Student: What strikes me first about this target is an arginine, a long, positively charged side chain beside a run of greasy leucines. The target is a response regulator from Alphaproteobacteria, perhaps just one domain of it. Here are the two chains we start from.

Target: MQKKILIVEDNALNLRLFNDLLAAEGYDTVTSNGEGDIAGLARTTRPDLIVMDMRLAQNDGLETTRRIKRDETTRAIPVIAITGCAMAGDEERIMATGCADYLTKPVTLQGFLSSVRRHMH
Starting binder: MEEVLRRLEKWNPTPEERRLVRIFVERDFKLAEEMGLGEEEMPDFMEFLLALTIHKLHLARRRGVPFQP

Predicted structure:
Amino acid sequence: MQKKILIVEDNALNLRLFNDLLAAEGYDTVTSNGEGDIAGLARTTRPDLIVMDMRLAQNDGLETTRRIKRDETTRAIPVIAITGCAMAGDEERIMATGCADYLTKPVTLQGFLSSVRRHMH
Amino acid sequence: MEEVLRRLEKWNPTPEERRLVRIFVERDFKLAEEMGLGEEEMPDFMEFLLALTIHKLHLARRRGVPFQP
Repeated sequence: MQKKILIVEDNALNLRLFNDLLAAEGYDTVTSNGEGDIAGLARTTRPDLIVMDMRLAQNDGLETTRRIKRDETTRAIPVIAITGCAMAGDEERIMATGCADYLTKPVTLQGFLSSVRRHMH
Repeated sequence: MEEVLRRLEKWNPTPEERRLVRIFVERDFKLAEEMGLGEEEMPDFMEFLLALTIHKLHLARRRGVPFQP
């Protein structure tokens, strides 16, 4: 059975790159530009892993992750956070939401794939 | 854009592989310009795009299929 990844990113260029990479790796992908009910999308699509850009124009990626982790139907889904900030305290705030991992921008291809593979059940 | 093509050469692309990379990288570079990607952000975008292009080339060669960027 093909593993499914939900990619949440409001930057169309990044979304395209991540989707293209993960599809080339053989994953089924669901994309979101970060608008609307992302936690609801996770419930209905039931991905095996979520890649979440923490800076979304319309929503707060941290709060969205908290919602996913509070919901018994989705809380087991590993979330990999992508962040533009590596300042002191940011890692702690991100990991406190229940993320499995976080990646700082600029994201490298190998770092991205390694994290996905490491956390894919 | 020309940097991506120049770095691709060390992977010995066939003429068809080079042609396809040019078409698709030019498309993505144009899209980045149209969306207003700044001078500070463009190098990171292009670096990821290069890495992705090379990755797909290696996948195609490993799988014994034509390259599809």

How does the binder meet that arginine?

Tutor: It is the target's R16, and two neighbors on the binder's second helix face it. D28 forms a salt bridge with it, while R27 brings a like charge close. Around them, the binder's L31 and M35 cover the target's L13, and its third helix lays F45, F48, L52 and H55 along L17, L21 and L109. Keep in mind that every structure and every verdict here is calculated; no binding has been measured.

Student: Round one is A51G, on the third helix. Does this variant keep less affinity than the starting design?

Tutor: Yes, it is predicted to keep less, so the start remains the best design so far. A51 rests its small side chain on the target's L109. G51 hardly reaches it, and the binder's L52 lets go of L109 too. My inference is that even one lost methyl group leaves this greasy contact thinner.

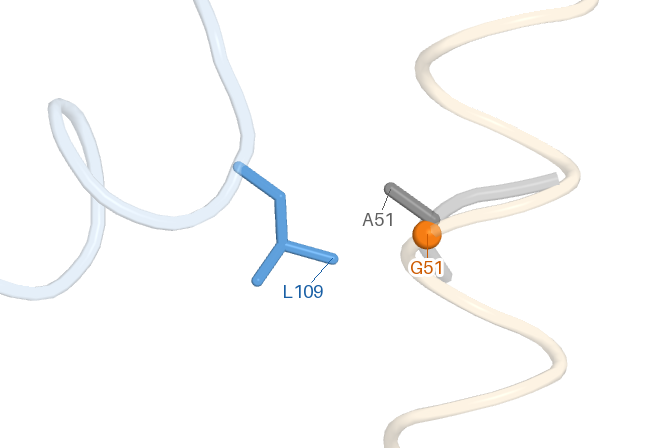
A51G on the binder, with the old side chain gray, the new one orange and the target's L109 blue. Only one of the repeated predictions is pictured each time, with dashes for its possible hydrogen bonds; the description keeps to bonds found in a majority of the models.

Student: Next is K56Y, further along the same helix. Gain, loss or no change?

Tutor: A large loss, by prediction, and the start stays in place. K56 makes only slight contact with the target's D20 and A24. With Y56 the model no longer settles on a trustworthy arrangement, so there are no new contacts to read. The old ones are too weak to explain so large a drop.

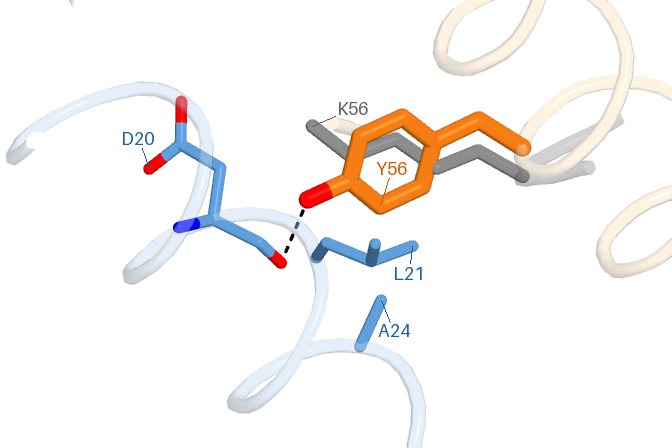
K56Y on the binder, near the target's D20, L21 and A24.

Student: Now two replacements together: A32V on the second helix and L52M on the third. Is the pair an upgrade?

Tutor: No, it is predicted to be a steep downgrade, and the start is kept. A32 only grazes the target's L13, whereas L52 sits against L17, L21 and L109. The predicted complex is too uncertain to show what V32 or M52 does, and the pair alone can't tell us which one matters.

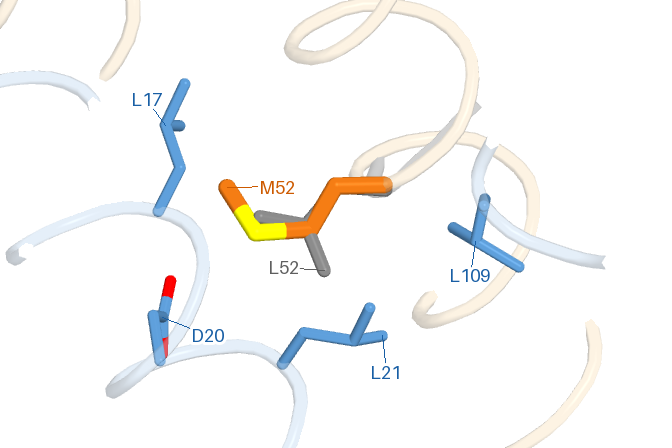
L52M on the binder, from the round that also carries A32V, near the target's L17, D20, L21 and L109.

Student: Then take L52M alone. What's its likely effect?

Tutor: Likely a large loss in binding, so the start is still the best design so far. This time the contacts are readable. M52 keeps L17 and L21 and adds D20, but gives up L109, even as the binder's H55 picks up the target's L113. Perhaps methionine's flexible, unbranched chain fills this spot less well than leucine. L52M is thus enough for a large predicted loss by itself, though A32V remains unjudged.

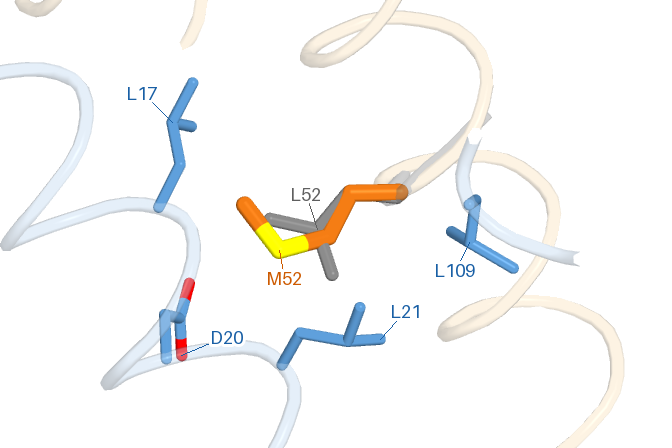
L52M alone on the binder, near the target's L17, D20, L21 and L109.

Student: F48H is next, also on the third helix. Does it hold on less tightly than the start?

Tutor: Yes, far less tightly, according to the prediction, and the start stays. F48 touches more of the target than any other binder residue: L17, F18, V107, T108 and L109. For H48 no dependable placement emerges. Histidine is smaller and more polar, which plausibly suits such a greasy pocket poorly.

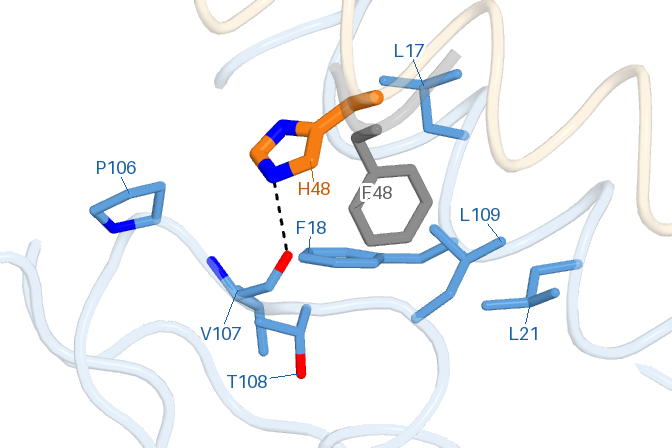
F48H on the binder, near the target's L17, F18, L21, P106, V107, T108 and L109.

Student: Back to position 52, with L52F. Gain, loss or no change?

Tutor: A large predicted loss; the start is retained. Leucine's contacts with the target's L17, L21 and L109 give way to a pose too unsure to interpret. Phenylalanine is just as greasy, so I'd infer that its size and shape are the trouble.

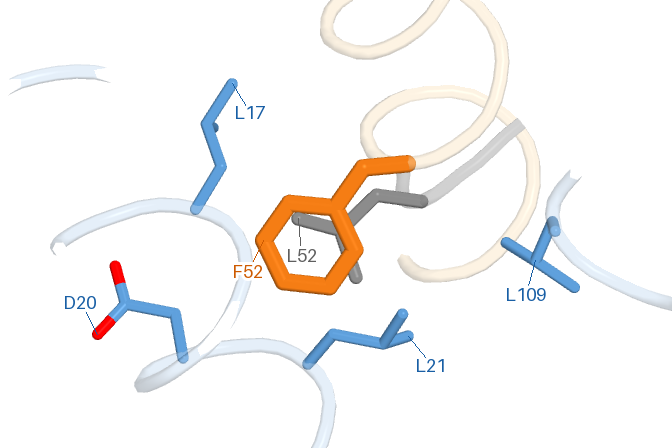
L52F on the binder, near the target's L17, D20, L21 and L109.

Student: Another pair, both on the third helix: F45W and R63I. An upgrade?

Tutor: No, a marked downgrade by prediction, and the start carries on. F45 lies against the target's L13 and L17, and R63's side chain hydrogen-bonds to the backbone of A24. Neither new residue can be placed reliably. Isoleucine's side chain can't make that hydrogen bond, but the blame can't be divided between the two replacements.

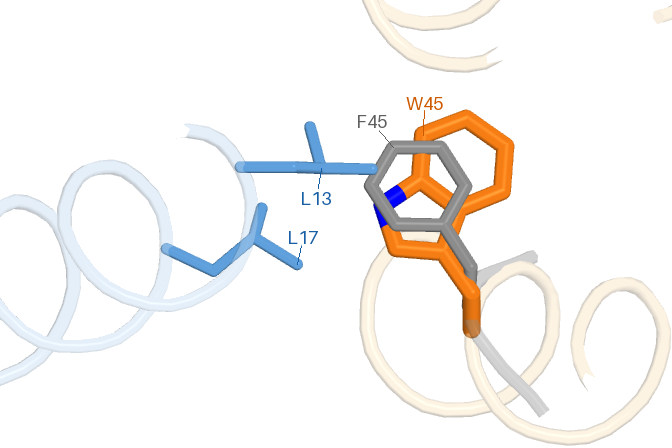
F45W on the binder, from the round that also carries R63I, near the target's L13 and L17.

Student: R27S removes the positive charge that sits near the target's R16. What's the likely effect?

Tutor: Likely no real change in binding, and the start remains the reference. R27 sets like charge near like; S27 hardly touches R16 at all. It seems that removing the repulsion counts for little when nothing attractive replaces it.

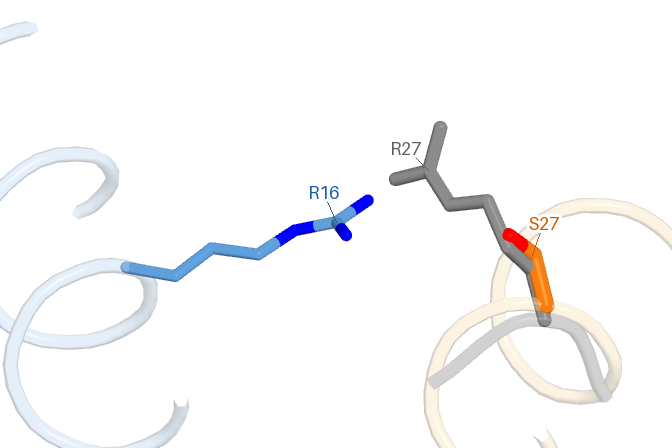
R27S on the binder, near the target's R16.

Student: A32I gives the second helix a larger greasy side chain. Does it retain less affinity than the start?

Tutor: Yes, less, the model predicts, so the start stays. Yet I32 rests firmly on the target's L13, where A32 only grazes it. The listed contacts don't explain the drop; crowding between the helices is one possible reason.

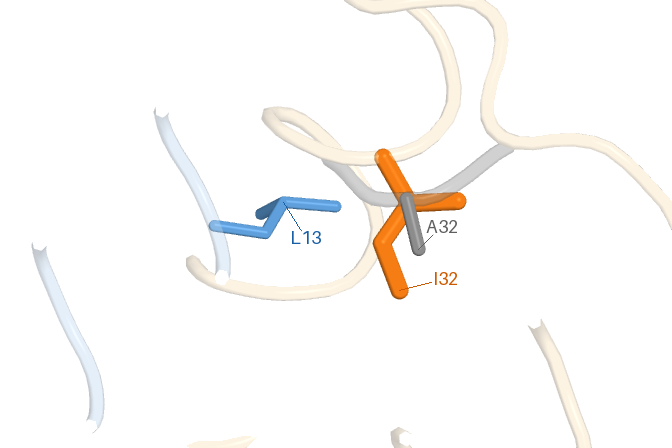
A32I on the binder, near the target's L13.

Student: L49V trims a side chain on the third helix. Gain, loss or no change?

Tutor: A predicted gain, and this variant becomes the best design so far. L49 makes only light contact with the target's L17, while V49 sits snugly on it. The binder's H55 also reaches L113. Valine's smaller shape may let the helix sit closer.

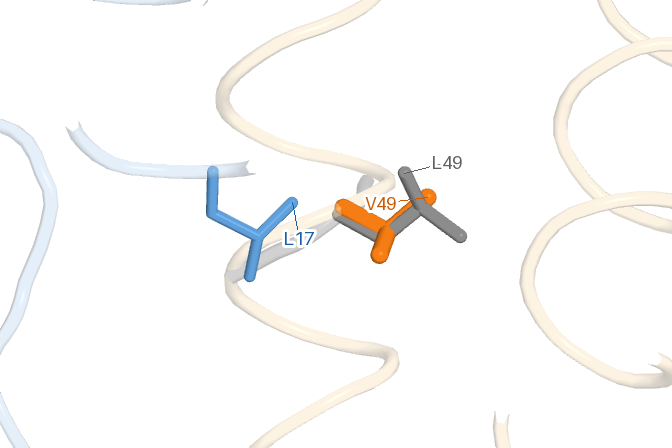
L49V on the binder, near the target's L17.

Student: Working from the V49 design, D28Y replaces the acid that pairs with R16. Is that an upgrade?

Tutor: No, a downgrade by prediction, and the V49 design is kept. The salt bridge goes, yet Y28 gains plenty: it covers the target's L13, R16 and L17, and hydrogen-bonds to D20 and to R16's backbone. Meanwhile, the binder's F45 loses L17 and H55 loses L113. I'd infer that the bulky ring gains its contacts at its neighbors' expense.

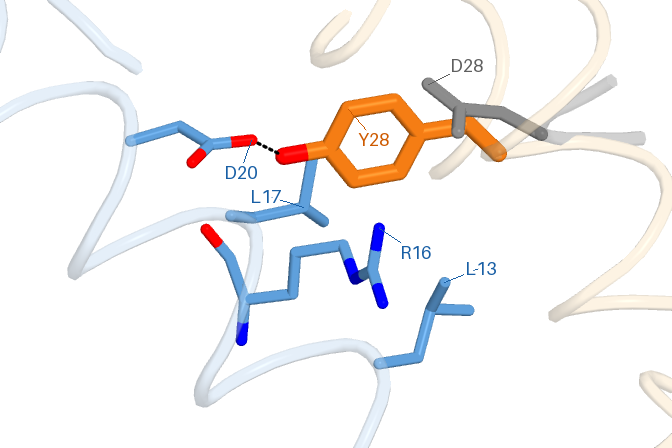
D28Y on the binder, near the target's L13, R16, L17 and D20.

Student: Now D28I comes together with V49L, which restores the original leucine. What's the likely effect?

Tutor: Likely a gain in binding, and this pair becomes the best design so far. I28 gives up the salt bridge but lies along R16 and L17, while L49 returns to light contact with L17. R27 no longer crowds R16, and M35 trades the target's L13 for N11. Because L49 is the original residue, this design is simply the start plus D28I, and it ranks above the V49 design, which itself ranks above the start. So the predicted gain over the start belongs to D28I. Arginine's long carbon chain plausibly offers isoleucine a greasy surface.

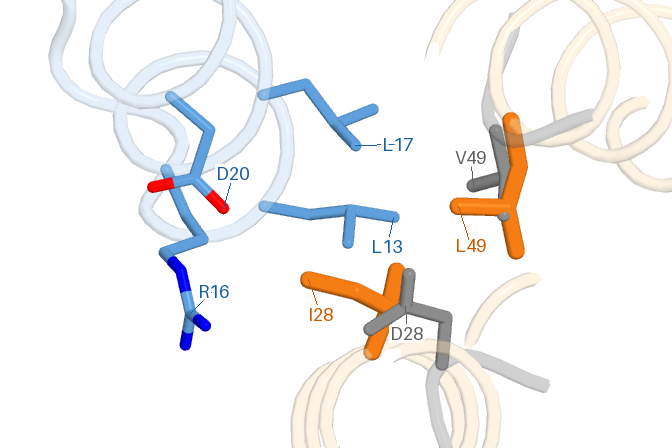
D28I and V49L on the binder, near the target's L13, R16, L17 and D20.

Student: On that design, try L49F. Does it retain less affinity?

Tutor: Yes, far less, the prediction says, so the I28 design stays. F49 touches the target's L17 as lightly as L49 does, but R27 drifts back toward R16 and the binder's A32 loses L13. A large ring probably pushes the helices out of place.

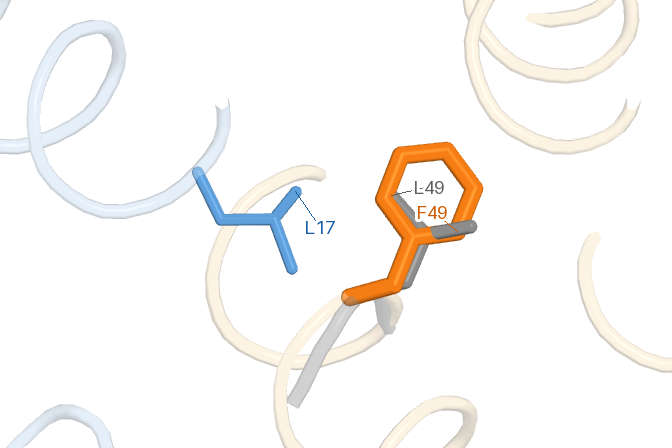
L49F on the binder, near the target's L17.

Student: F48I returns to the third helix's big aromatic. Gain, loss or no change?

Tutor: A large loss, as predicted, with the I28 design kept. The phenylalanine's broad contact with L17, F18, V107, T108 and L109 has no readable replacement. Isoleucine is greasy but smaller, so grease without the bulk seems not to be enough.

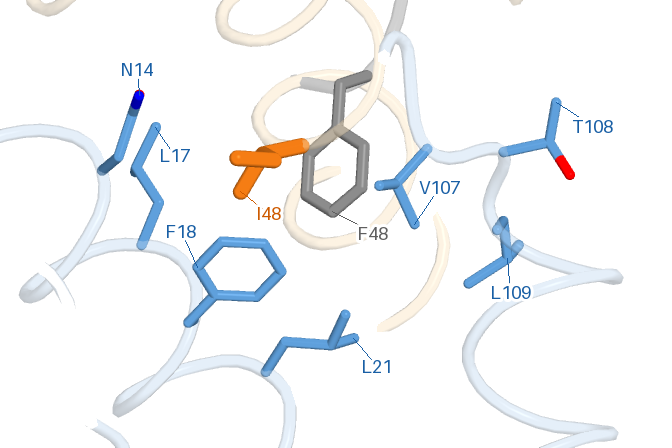
F48I on the binder, near the target's N14, L17, F18, L21, V107, T108 and L109.

Student: Two together again: I28F and F48G. An upgrade?

Tutor: No, a severe downgrade by prediction; the I28 design holds its place. I28 leaves R16 and L17, and F48 leaves its whole pocket, with no confident view of what follows. Glycine has no side chain to fill that pocket, but the pair doesn't show how much I28F contributes.

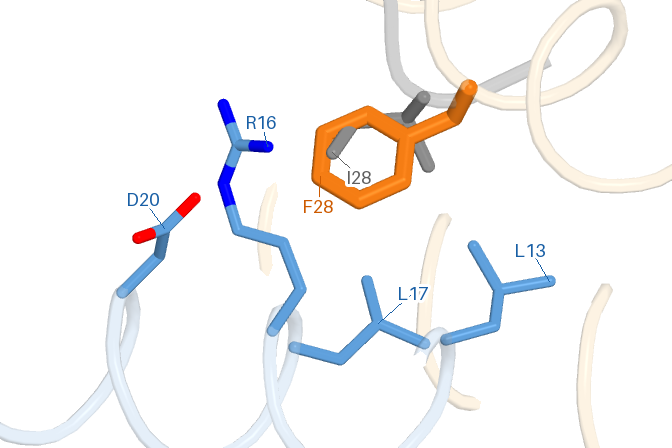
I28F on the binder, from the round that also carries F48G, near the target's L13, R16, L17 and D20.

Student: Next, L52Y with H55W, both on the third helix. What's the likely effect?

Tutor: Likely a large loss in binding, and the I28 design stays. L52 covers the target's L17, D20, L21 and L109; H55 hydrogen-bonds to E25 and rests on L109 and L113. Neither larger aromatic can be placed with confidence, and the pair leaves their shares of the loss unsettled.

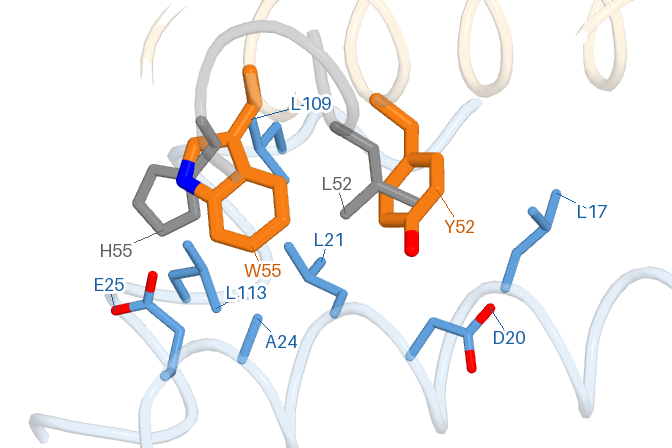
H55W and L52Y on the binder, near the target's L17, D20, L21, A24, E25, L109 and L113.

Student: R27D swaps the charge on the second helix. Does it retain less affinity than the I28 design?

Tutor: No, it is predicted to hold more, and it becomes the best design so far. R27 has no steady contact in the I28 design, whereas D27 forms a salt bridge with the target's R16. Opposite charges attract, which is the likely reason.

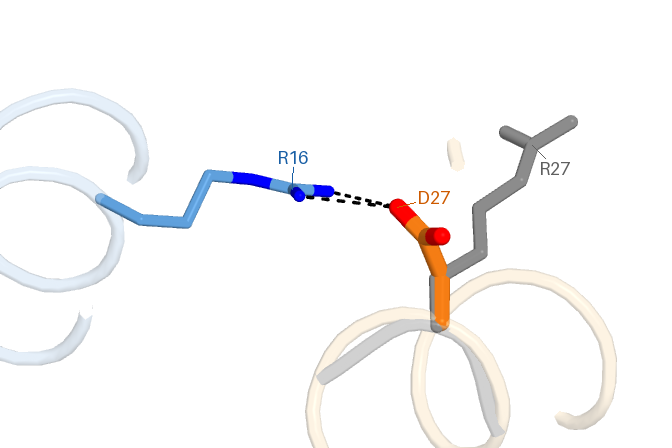
R27D on the binder, near the target's R16.

Student: And L52Y by itself, on the D27 design? Gain, loss or no change?

Tutor: A large predicted loss, so the D27 design stays. L52's contacts with L17, D20 and L21 give way to an arrangement the model can't pin down. Tyrosine is bulkier and more polar than leucine, a likely poor match here. L52Y alone is therefore enough for a large predicted loss, while H55W is still unjudged.

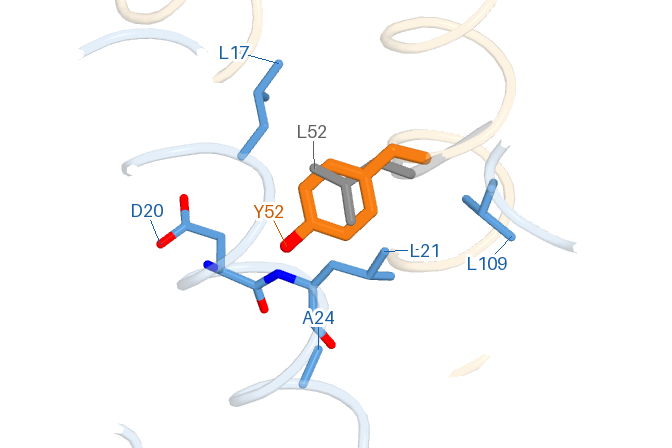
L52Y alone on the binder, near the target's L17, D20, L21, A24 and L109.

Student: So which design ends up on top?

Tutor: The one with R27D and D28I, predicted to be far better than the start.

Final binder: MEEVLRRLEKWNPTPEERRLVRIFVEDIFKLAEEMGLGEEEMPDFMEFLLALTIHKLHLARRRGVPFQP

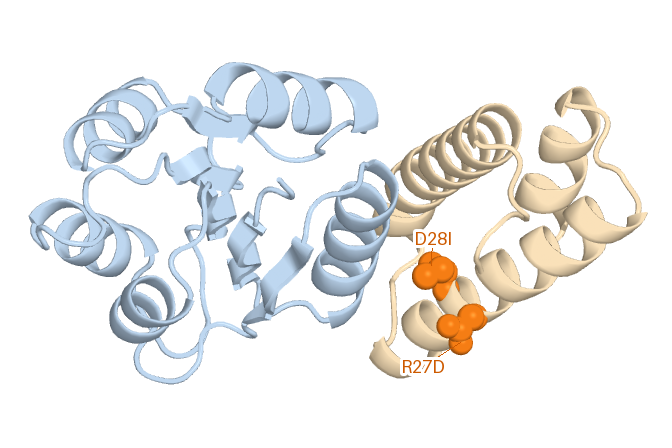
The whole final complex, with the target pale blue, the binder pale orange and the side chains that differ from the start as orange spheres.

Student: What does this target want from a binder, then?

Tutor: Around the target's R16, the predictions favor an acid at 27 and a greasy, branched side chain at 28. Serine at 27 is expected to change nothing, and tyrosine at 28 is predicted to cost affinity despite its many contacts. On the third helix, the predictions favor phenylalanine at 48, filling the pocket formed by L17, F18, V107, T108 and L109, and leucine at 52; methionine, phenylalanine and tyrosine are all predicted to fare far worse there.

Small residues suit the tight spots. In the predictions, alanine at 51 beats glycine, and alanine at 32 beats isoleucine. At 49, valine is predicted to help the starting design and phenylalanine to hurt badly, but valine is never tried alongside I28. Avoid tyrosine at 56, though the contacts don't say why.

Keeping F45, H55 and R63 is sensible but less certain, since their replacements are only tried in pairs. L31, M35, D44 and L59 also touch the target, but they are never varied, so their importance is untested. The broad lesson the predictions favor is to match R16 with opposite charge and grease, to fill the leucine-rich groove with side chains that fit, and not to assume that more contacts mean stronger predicted binding.